The target is FabZ, a 3-hydroxyacyl-[acyl-carrier-protein] dehydratase of bacterial fatty acid synthesis, here from Planctomycetota. The binder is a 63-residue minibinder.

Target sequence: MRFTLIDRITDLVPGERIVATKCLSLAEEYLQDHFPLFPVMPGVLMLEAMTQTSAWLIRASEDFMHSVVILHEARNVKYADFVEPGEVLTVTSELVKQEGRLTTFKVKGTVAGNPAVSAKLVLDRYNLGGDEKSSSDRHAIVNSRELFDLLYPEASRV

Starting binder sequence: MDYTIEAYKNKDGNWVVTVKSEDGSLDLEFSKKGKFSEEQIEMVRATILALFGIDVDVEELLQ

Co-folded model of the target and the binder:
Amino acid sequence: MRFTLIDRITDLVPGERIVATKCLSLAEEYLQDHFPLFPVMPGVLMLEAMTQTSAWLIRASEDFMHSVVILHEARNVKYADFVEPGEVLTVTSELVKQEGRLTTFKVKGTVAGNPAVSAKLVLDRYNLGGDEKSSSDRHAIVNSRELFDLLYPEASRV
Amino acid sequence: MDYTIEAYKNKDGNWVVTVKSEDGSLDLEFSKKGKFSEEQIEMVRATILALFGIDVDVEELLQ
């Protein structure tokens, strides 16, 4: 199963910025298996939420040209607070620059407007088959477009 | 992965824990006003373990 952490995209300006949300539920498997006594969102998943949000900005900005979008560098990742069950982590990612395959983002996550996490992320994007997309690339792109439409349905767009 | 880990009180008296990879590709900071709670200590430990592959005694660092 593909791991999708982001629940909703709420704003998107291609080439510039994106806002997305992750709602934390006590029912989530990783809270029950890993932290049964301390039900807070793991820091690694807070970083993943920022990464996935930034990746959606890349995908939407480039009309889903690339099948692989992964974290290359995570700089100045600052954990200022926690996300507890029943709370919503709101992630804002702003595109800073793009150099070749690499795209740099300034990212922050808030809970009810209060800072929870921030980072400077560099993501790497490419196709497994290079300029000539493989069938695996094409399948992944189709799946990403379908998931994007679920996360950011046309009725939500301005 | 080679790394540097530090724990210190900043000028406001709050604890800060940093973990930085030697090549600069991964740089984490955890901070909070006042003391880290047990939950915060465990979150810090688990995040460092997941991202750096090392199990750090965070309580010992915060002495």

The site combines a strand of the target, running from His72 to Tyr79, with a neighboring hydrophobic surface. That surface includes the target's loop residues Phe35, Phe38 and Phe82 and its helical residues Gly43, Val44 and Leu47. The starting binder lays its third strand alongside the target's strand, joining the two by backbone hydrogen bonds, and rests its first helix on the hydrophobic surface.

All structures and binding outcomes here are predictions from modeled complexes, not measurements. Each candidate is built on the current lead, the best design so far, and compared with it. The starting binder is the first lead, and every mutation is in the binder.

The first candidate is Leu49→Phe, at a helix position that has no steady contact with the target. Evaluated against FabZ, it shows no change in predicted affinity. The phenylalanine finds no lasting partner either, and extra hydrophobic surface presumably offers little when it does not reach the target. The lead is unchanged.

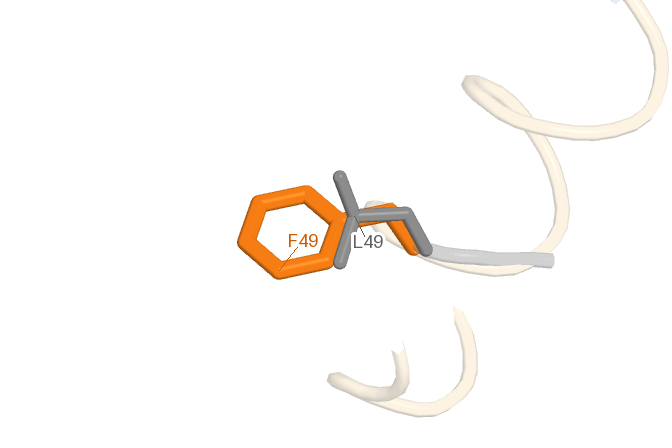
Leu49→Phe, with no target residue near enough to draw; in the close-ups, the old side chain is gray, the new one orange and target residues blue. Each close-up shows one of several predicted models, with close polar atoms joined by dashes; the text goes by what most predictions agree on, which may be fewer bonds.

Glu38→Gln removes the charge from a helix residue that leans on the target's Phe38. After this mutation, the binder likely binds as before. The glutamine has no steady target contact, which suggests that the glutamate's contact with the ring is worth little. The lead keeps Glu38.

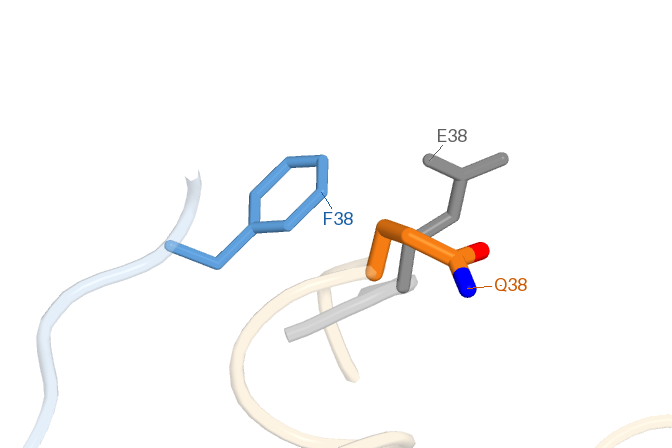
Glu38→Gln in the binder, beside the target's Phe38.

Glu39→Gln makes the same swap at the next residue, which also touches the target's Phe38. This candidate is predicted to bind about as strongly as the current lead. Gln39 preserves the contact, and the binder's Met43 picks up one with the target's Phe35. Glutamine and glutamate have similar length and shape, which may matter more than charge beside a ring. The mutation is not kept.

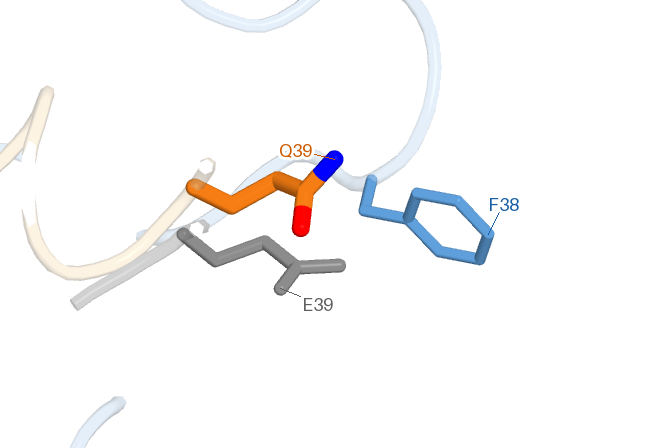
Glu39→Gln, shown with the target's Phe38.

Phe30→Leu replaces an aromatic residue in the binder's third strand that lies against the target's Tyr79. Edited this way, the binder is expected to bind far less strongly. The model no longer places it on the target with any confidence, so there are no new contacts to read. Leucine is hydrophobic but lacks a broad, flat face, and a ring may be needed here to meet Tyr79 or to support the binder's own fold. Phe30 stays.

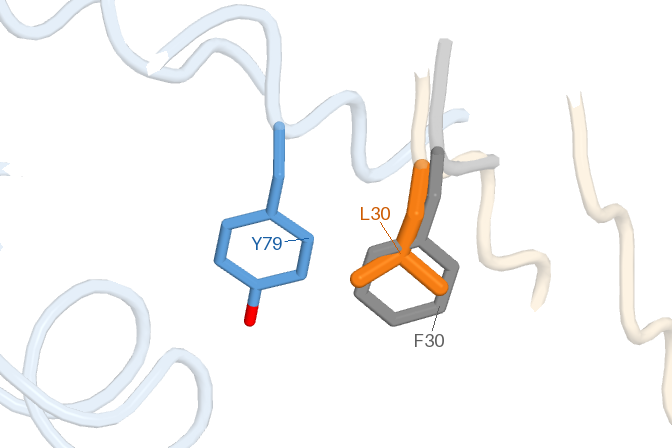
Phe30→Leu, shown with the target's Tyr79.

Leu51→Val shortens a helix side chain that nestles against the target's Val44 and Leu47. With this mutation, the binder likely ranks below the current lead. Valine only grazes those two residues. The probable cause is lost reach, since hydrophobic side chains contribute most when they fit closely, though valine is also less suited to a helix. The lead retains Leu51.

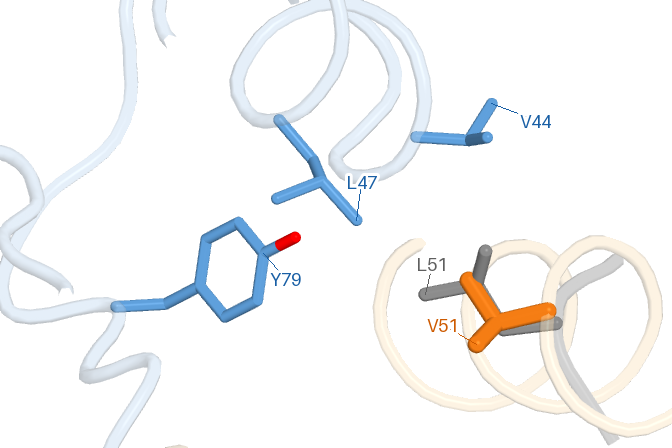
Leu51→Val, with the target's Val44, Leu47 and Tyr79.

The next candidate pairs Gly24→Pro with Glu39→Asp. Gly24 sits in a loop and brushes the target's Arg75, while Glu39 touches the target's Phe38. Compared with the current lead, the pair produces much looser predicted binding. Pro24 has no steady target contact, and Asp39 still reaches Phe38. Proline may restrict the loop leading into the pairing strand, and aspartate may weaken the helix, but their effects cannot be separated. Neither is carried forward.

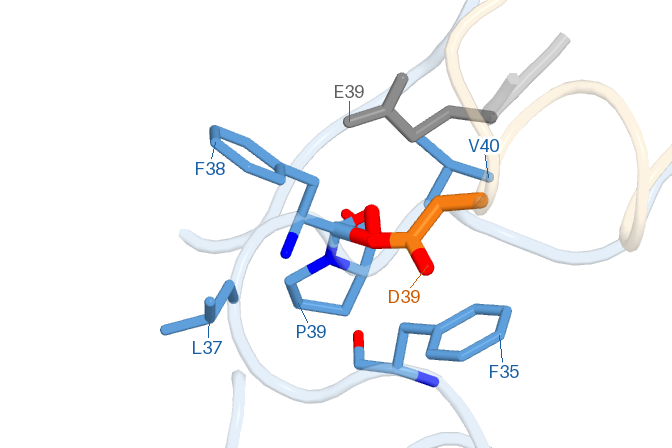
Glu39→Asp, near the target's Phe35, Leu37, Phe38, Pro39 and Val40.

Ser31→Val comes together with Ala46→Leu. Ser31 forms a backbone hydrogen bond with the target's Tyr79, and Ala46, in the helix, touches the target's Phe35. The modeled affinity of this candidate is essentially unchanged, and both contacts persist. A backbone bond can survive a change of side chain, and the larger leucine finds no additional partner. The lead stays as it is.

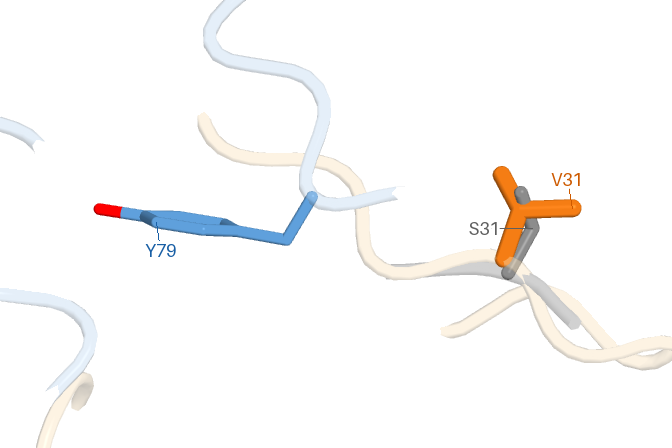
Ser31→Val, shown with the target's Tyr79.

Ala46→Ile puts a branched side chain at that same contact with the target's Phe35. Afterward, the binder likely binds much as it did. Ile46 reaches the target's His34 as well as Phe35. The position appears to have room for a larger residue without rewarding it, so an added contact is not in itself evidence of improvement. Ala46 remains.

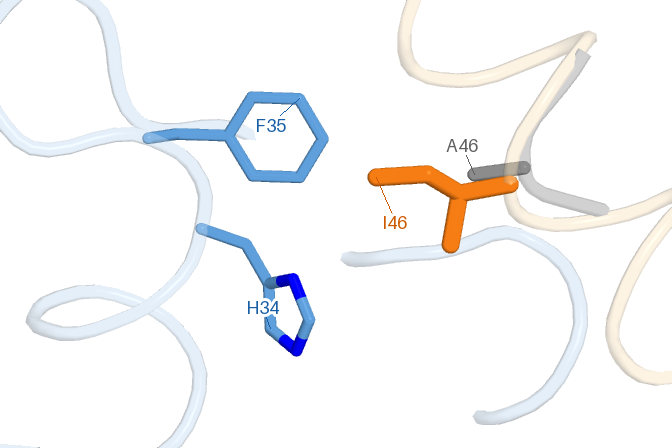
Ala46→Ile, with the target's His34 and Phe35.

Ser25→His alters a loop residue whose backbone hydrogen-bonds to the target's Ala74. This binder is computed to bind about as strongly as the current lead. The histidine keeps that bond, and it also lies against the target's Glu73 and hydrogen-bonds to it. Polar groups must give up bonds to water in order to pair with each other, which may cancel the benefit. The mutation is set aside.

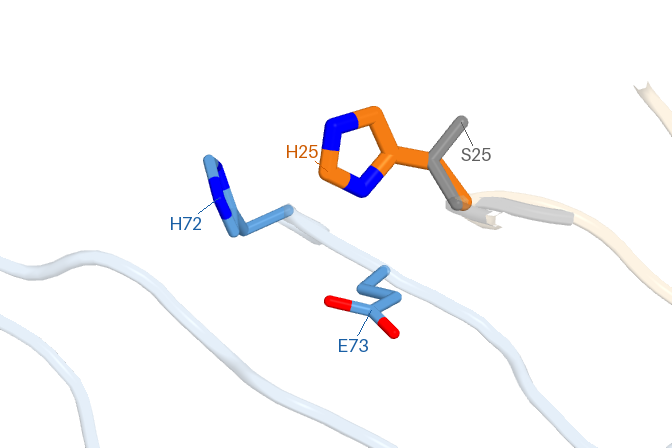
Ser25→His, with the target's His72 and Glu73.

Asp27→Thr is combined with Phe30→Leu. Asp27 makes backbone hydrogen bonds with the target's Ala74, Asn76 and Val77 and rests against its Arg75, while Phe30 meets the target's Tyr79. Given both mutations, the binder is predicted to bind far less strongly, and its position on the target becomes uncertain. Phe30→Leu does as much by itself, so this candidate says little about threonine at position 27. Both are dropped.

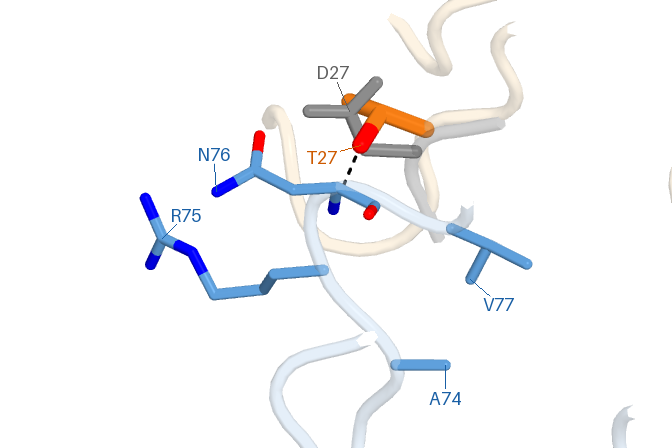
Asp27→Thr, with the target's Ala74, Arg75, Asn76 and Val77.

Leu26→Lys introduces a charge in the third strand, at a residue that only skims the target's Ala74. With it, the binder likely ranks far below the current lead. Lys26 skims Ala74 too, and the binder's Asp27 even gains a hydrogen bond to the backbone of the target's Asn76. The contacts do not explain the loss. One possibility is that a hydrophobic residue here helps hold the strand against the rest of the binder. Leu26 is retained.

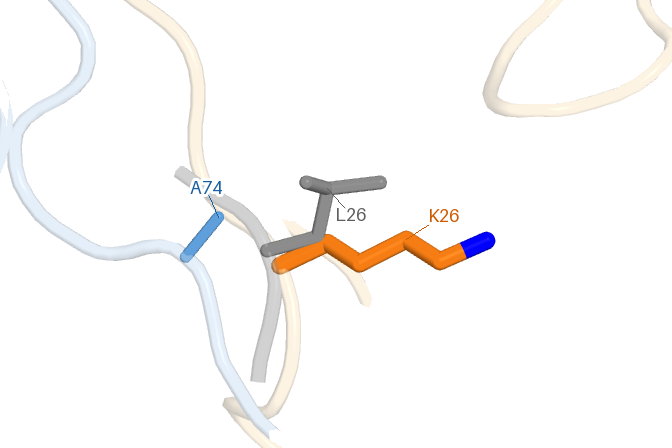
Leu26→Lys, shown with the target's Ala74.

Phe30→Lys and Met43→Phe change the strand and helix together. Phe30 contacts the target's Tyr79, and Met43 contacts its Gly43 and Phe82. Relative to the current lead, they produce much looser modeled binding, with no reliable placement of the binder. Losing the ring at position 30 is a plausible cause, given the leucine result, and this pair cannot reveal what Phe43 does alone. The lead is unchanged.

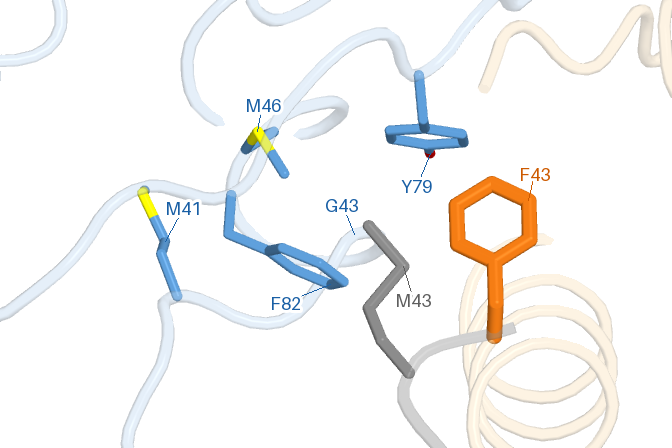
Met43→Phe, with the target's Met41, Gly43, Met46, Tyr79 and Phe82.

Asp27→Ser is paired with Phe30→Trp. Asp27 bonds through its backbone to the target's strand and touches its Arg75, and Phe30 lies against its Tyr79. This candidate shows a gain in predicted affinity. Ser27 keeps the backbone bonds to Ala74 and Val77 and hydrogen-bonds to the backbone of Asn76, while Trp30 maintains the Tyr79 contact.

The rest of the interface shifts as well. The binder's Gly24 gains a backbone hydrogen bond to the target's Arg75, and the binder's Met43 gains contact with the target's Phe35 but leaves its Gly43. The hydrogen bonds from the binder's Ser31 to the target's Tyr79 and from the binder's Thr47 to the target's Gly43 disappear. A broader ring and a small polar residue may seat the strand better, though neither can be credited separately. Both mutations enter the current lead.

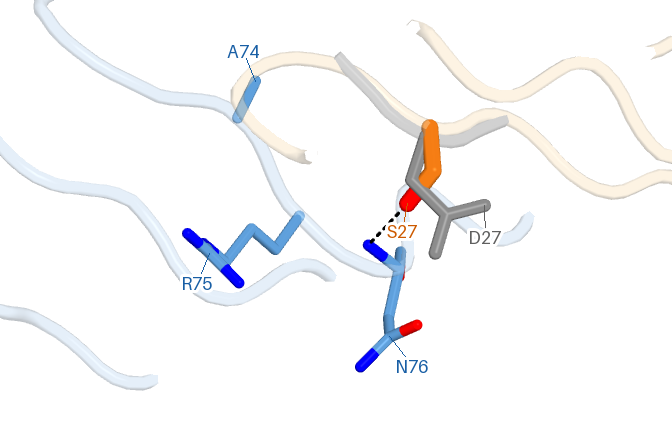
Asp27→Ser, with the target's Ala74, Arg75 and Asn76.

On this background, Leu26→Ile accompanies Gln40→His. Leu26 lightly touches the target's Ala74, and Gln40, in the helix, rests on the target's Phe82. After these mutations, the binder likely binds as before, and the new residues keep the same contacts. The tolerance of isoleucine, in contrast to lysine, fits the idea that position 26 needs to be hydrophobic. Neither mutation is adopted.

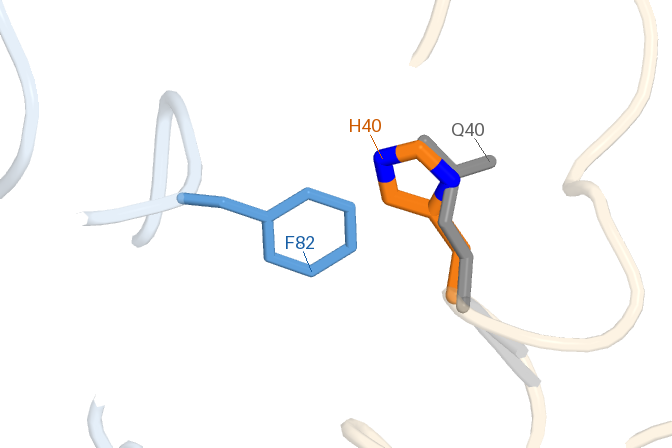
Gln40→His, shown with the target's Phe82.

Leu28→Trp and Glu29→Asn alter the middle of the pairing strand. Leu28 sits against the target's Val77, while Glu29 forms backbone hydrogen bonds with the target's Val77 and Tyr79 and lies along its Lys78. This candidate is predicted to bind far more weakly than the current lead, and the model cannot settle on a bound arrangement. Tryptophan may be too bulky for the space, and asparagine both favors strands less and removes a negative charge near Lys78. Either could be responsible, and both are discarded.

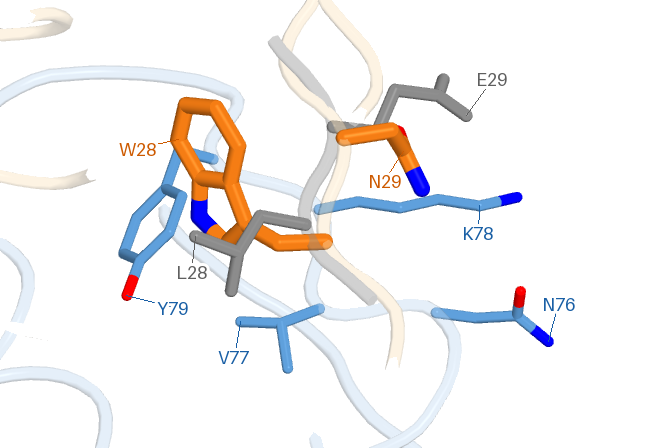
Leu28→Trp and Glu29→Asn, laid onto the earlier design's pose, with the target's Asn76, Val77, Lys78 and Tyr79.

Glu42→Ile changes a helix residue that touches the target's Phe38 in the starting binder and its Phe35 in the current lead. So edited, the binder is expected to bind about as strongly. Ile42 makes no steady target contact, suggesting that this position is peripheral and that hydrophobicity alone does not draw a side chain to a nearby ring. Glu42 stays.

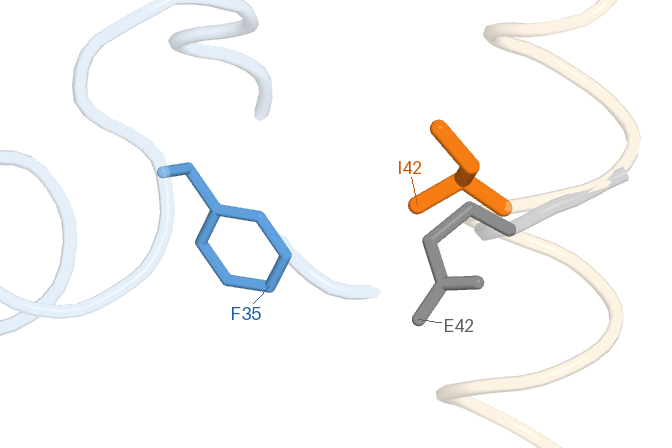
Glu42→Ile, shown with the target's Phe35.

Gln40→Asp places a shorter, charged side chain where the glutamine touches the target's Phe82. With this mutation, the binder likely ranks above the current lead. Asp40 still touches Phe82, and the binder's Met43 loses a contact with the target's Val40, so the contacts offer no clear explanation. Aspartate near the start of a helix can interact favorably with the helix dipole, which might steady the binder. The mutation is carried forward.

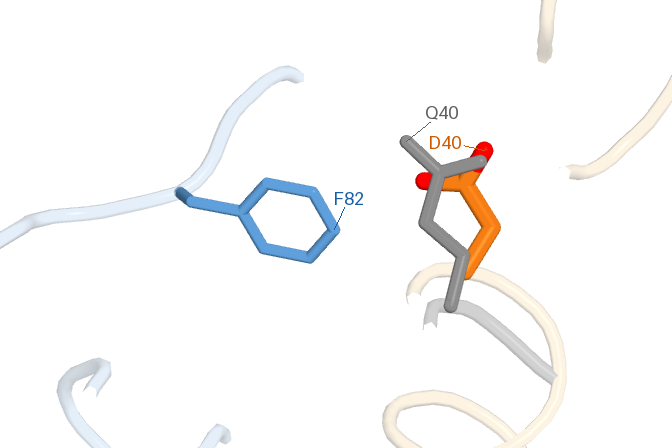
Gln40→Asp, shown with the target's Phe82.

Met43→Phe now appears alone, in a lead whose methionine touches the target's Phe82. In comparison with that lead, it produces tighter predicted binding. The phenylalanine keeps Phe82 and also meets the target's His34, Val40, Pro42, Gly43, Met46 and Tyr79. A rigid ring appears to fill this largely hydrophobic pocket more completely than the slender methionine. The result also points toward Lys30 as the trouble in the earlier pair, although the background has changed since then. Phe43 joins the current lead.

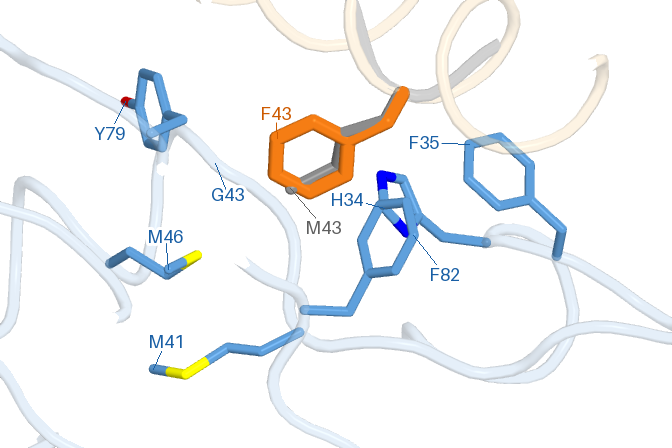
Met43→Phe, with the target's His34, Phe35, Met41, Gly43, Met46, Tyr79 and Phe82.

Leu28→Tyr is combined with Leu51→Met. Leu28 contacts the target's Val77, and Leu51 contacts its Val44 and Leu47. The candidate shows a large loss in predicted affinity. Tyr28 reaches the target's Leu47 as well as Val77, and Met51 keeps the leucine's partners. However, the binder's Phe43 loses the target's His34, and the binder's Thr47 loses the target's Tyr79. A bulky ring at position 28 may push the helix out of place, consistent with the tryptophan candidate, but neither ring is tested alone and methionine may share the blame. The lead keeps both leucines.

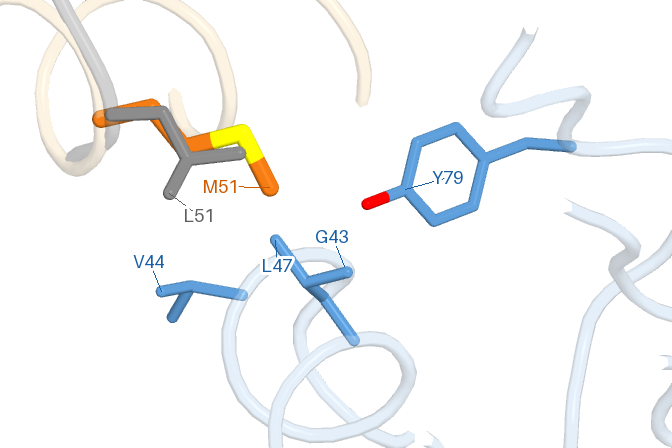
Leu51→Met, with the target's Gly43, Val44, Leu47 and Tyr79.

The best design overall carries Asp27→Ser, Phe30→Trp, Gln40→Asp and Met43→Phe. It is predicted to bind far better than the starting binder, and its interface is modeled with confidence.

Final binder sequence: MDYTIEAYKNKDGNWVVTVKSEDGSLSLEWSKKGKFSEEDIEFVRATILALFGIDVDVEELLQ

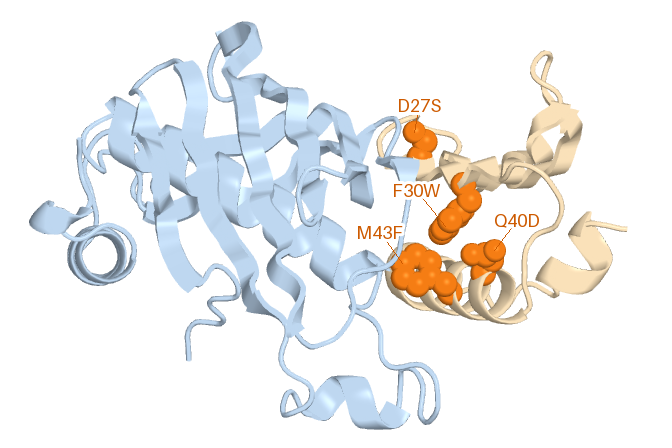
The final complex, with the target in pale blue, the binder in pale orange and the side chains that differ from the start as orange spheres.

For this target, the predictions favor a binder that pairs its backbone, through positions 25, 27 and 29, with the target's strand from Ala74 to Tyr79. They favor an aromatic residue at binder position 30 against the target's Tyr79, with Trp30 and Ser27 together the best combination tried. In the helix, they favor phenylalanine at position 43 to fill the pocket bordered by the target's Met46, Tyr79 and Phe82, and aspartate at position 40, for less certain reasons. Leucine remains the preferred residue at binder position 28, against the target's Val77, and at position 51, against its Val44 and Leu47. Position 26 appears to need a hydrophobic side chain despite its slight contact with the target.

The predictions argue against removing the ring at binder position 30, shortening Leu51 or putting lysine at position 26. Large rings at position 28, proline at 24, asparagine at 29 and aspartate at 39 are also suspect, though the evidence comes only from paired mutations. The substitutions tried at binder positions 25, 31, 38, 42, 46 and 49 leave predicted binding about the same, so these offer some freedom but little sign of gain.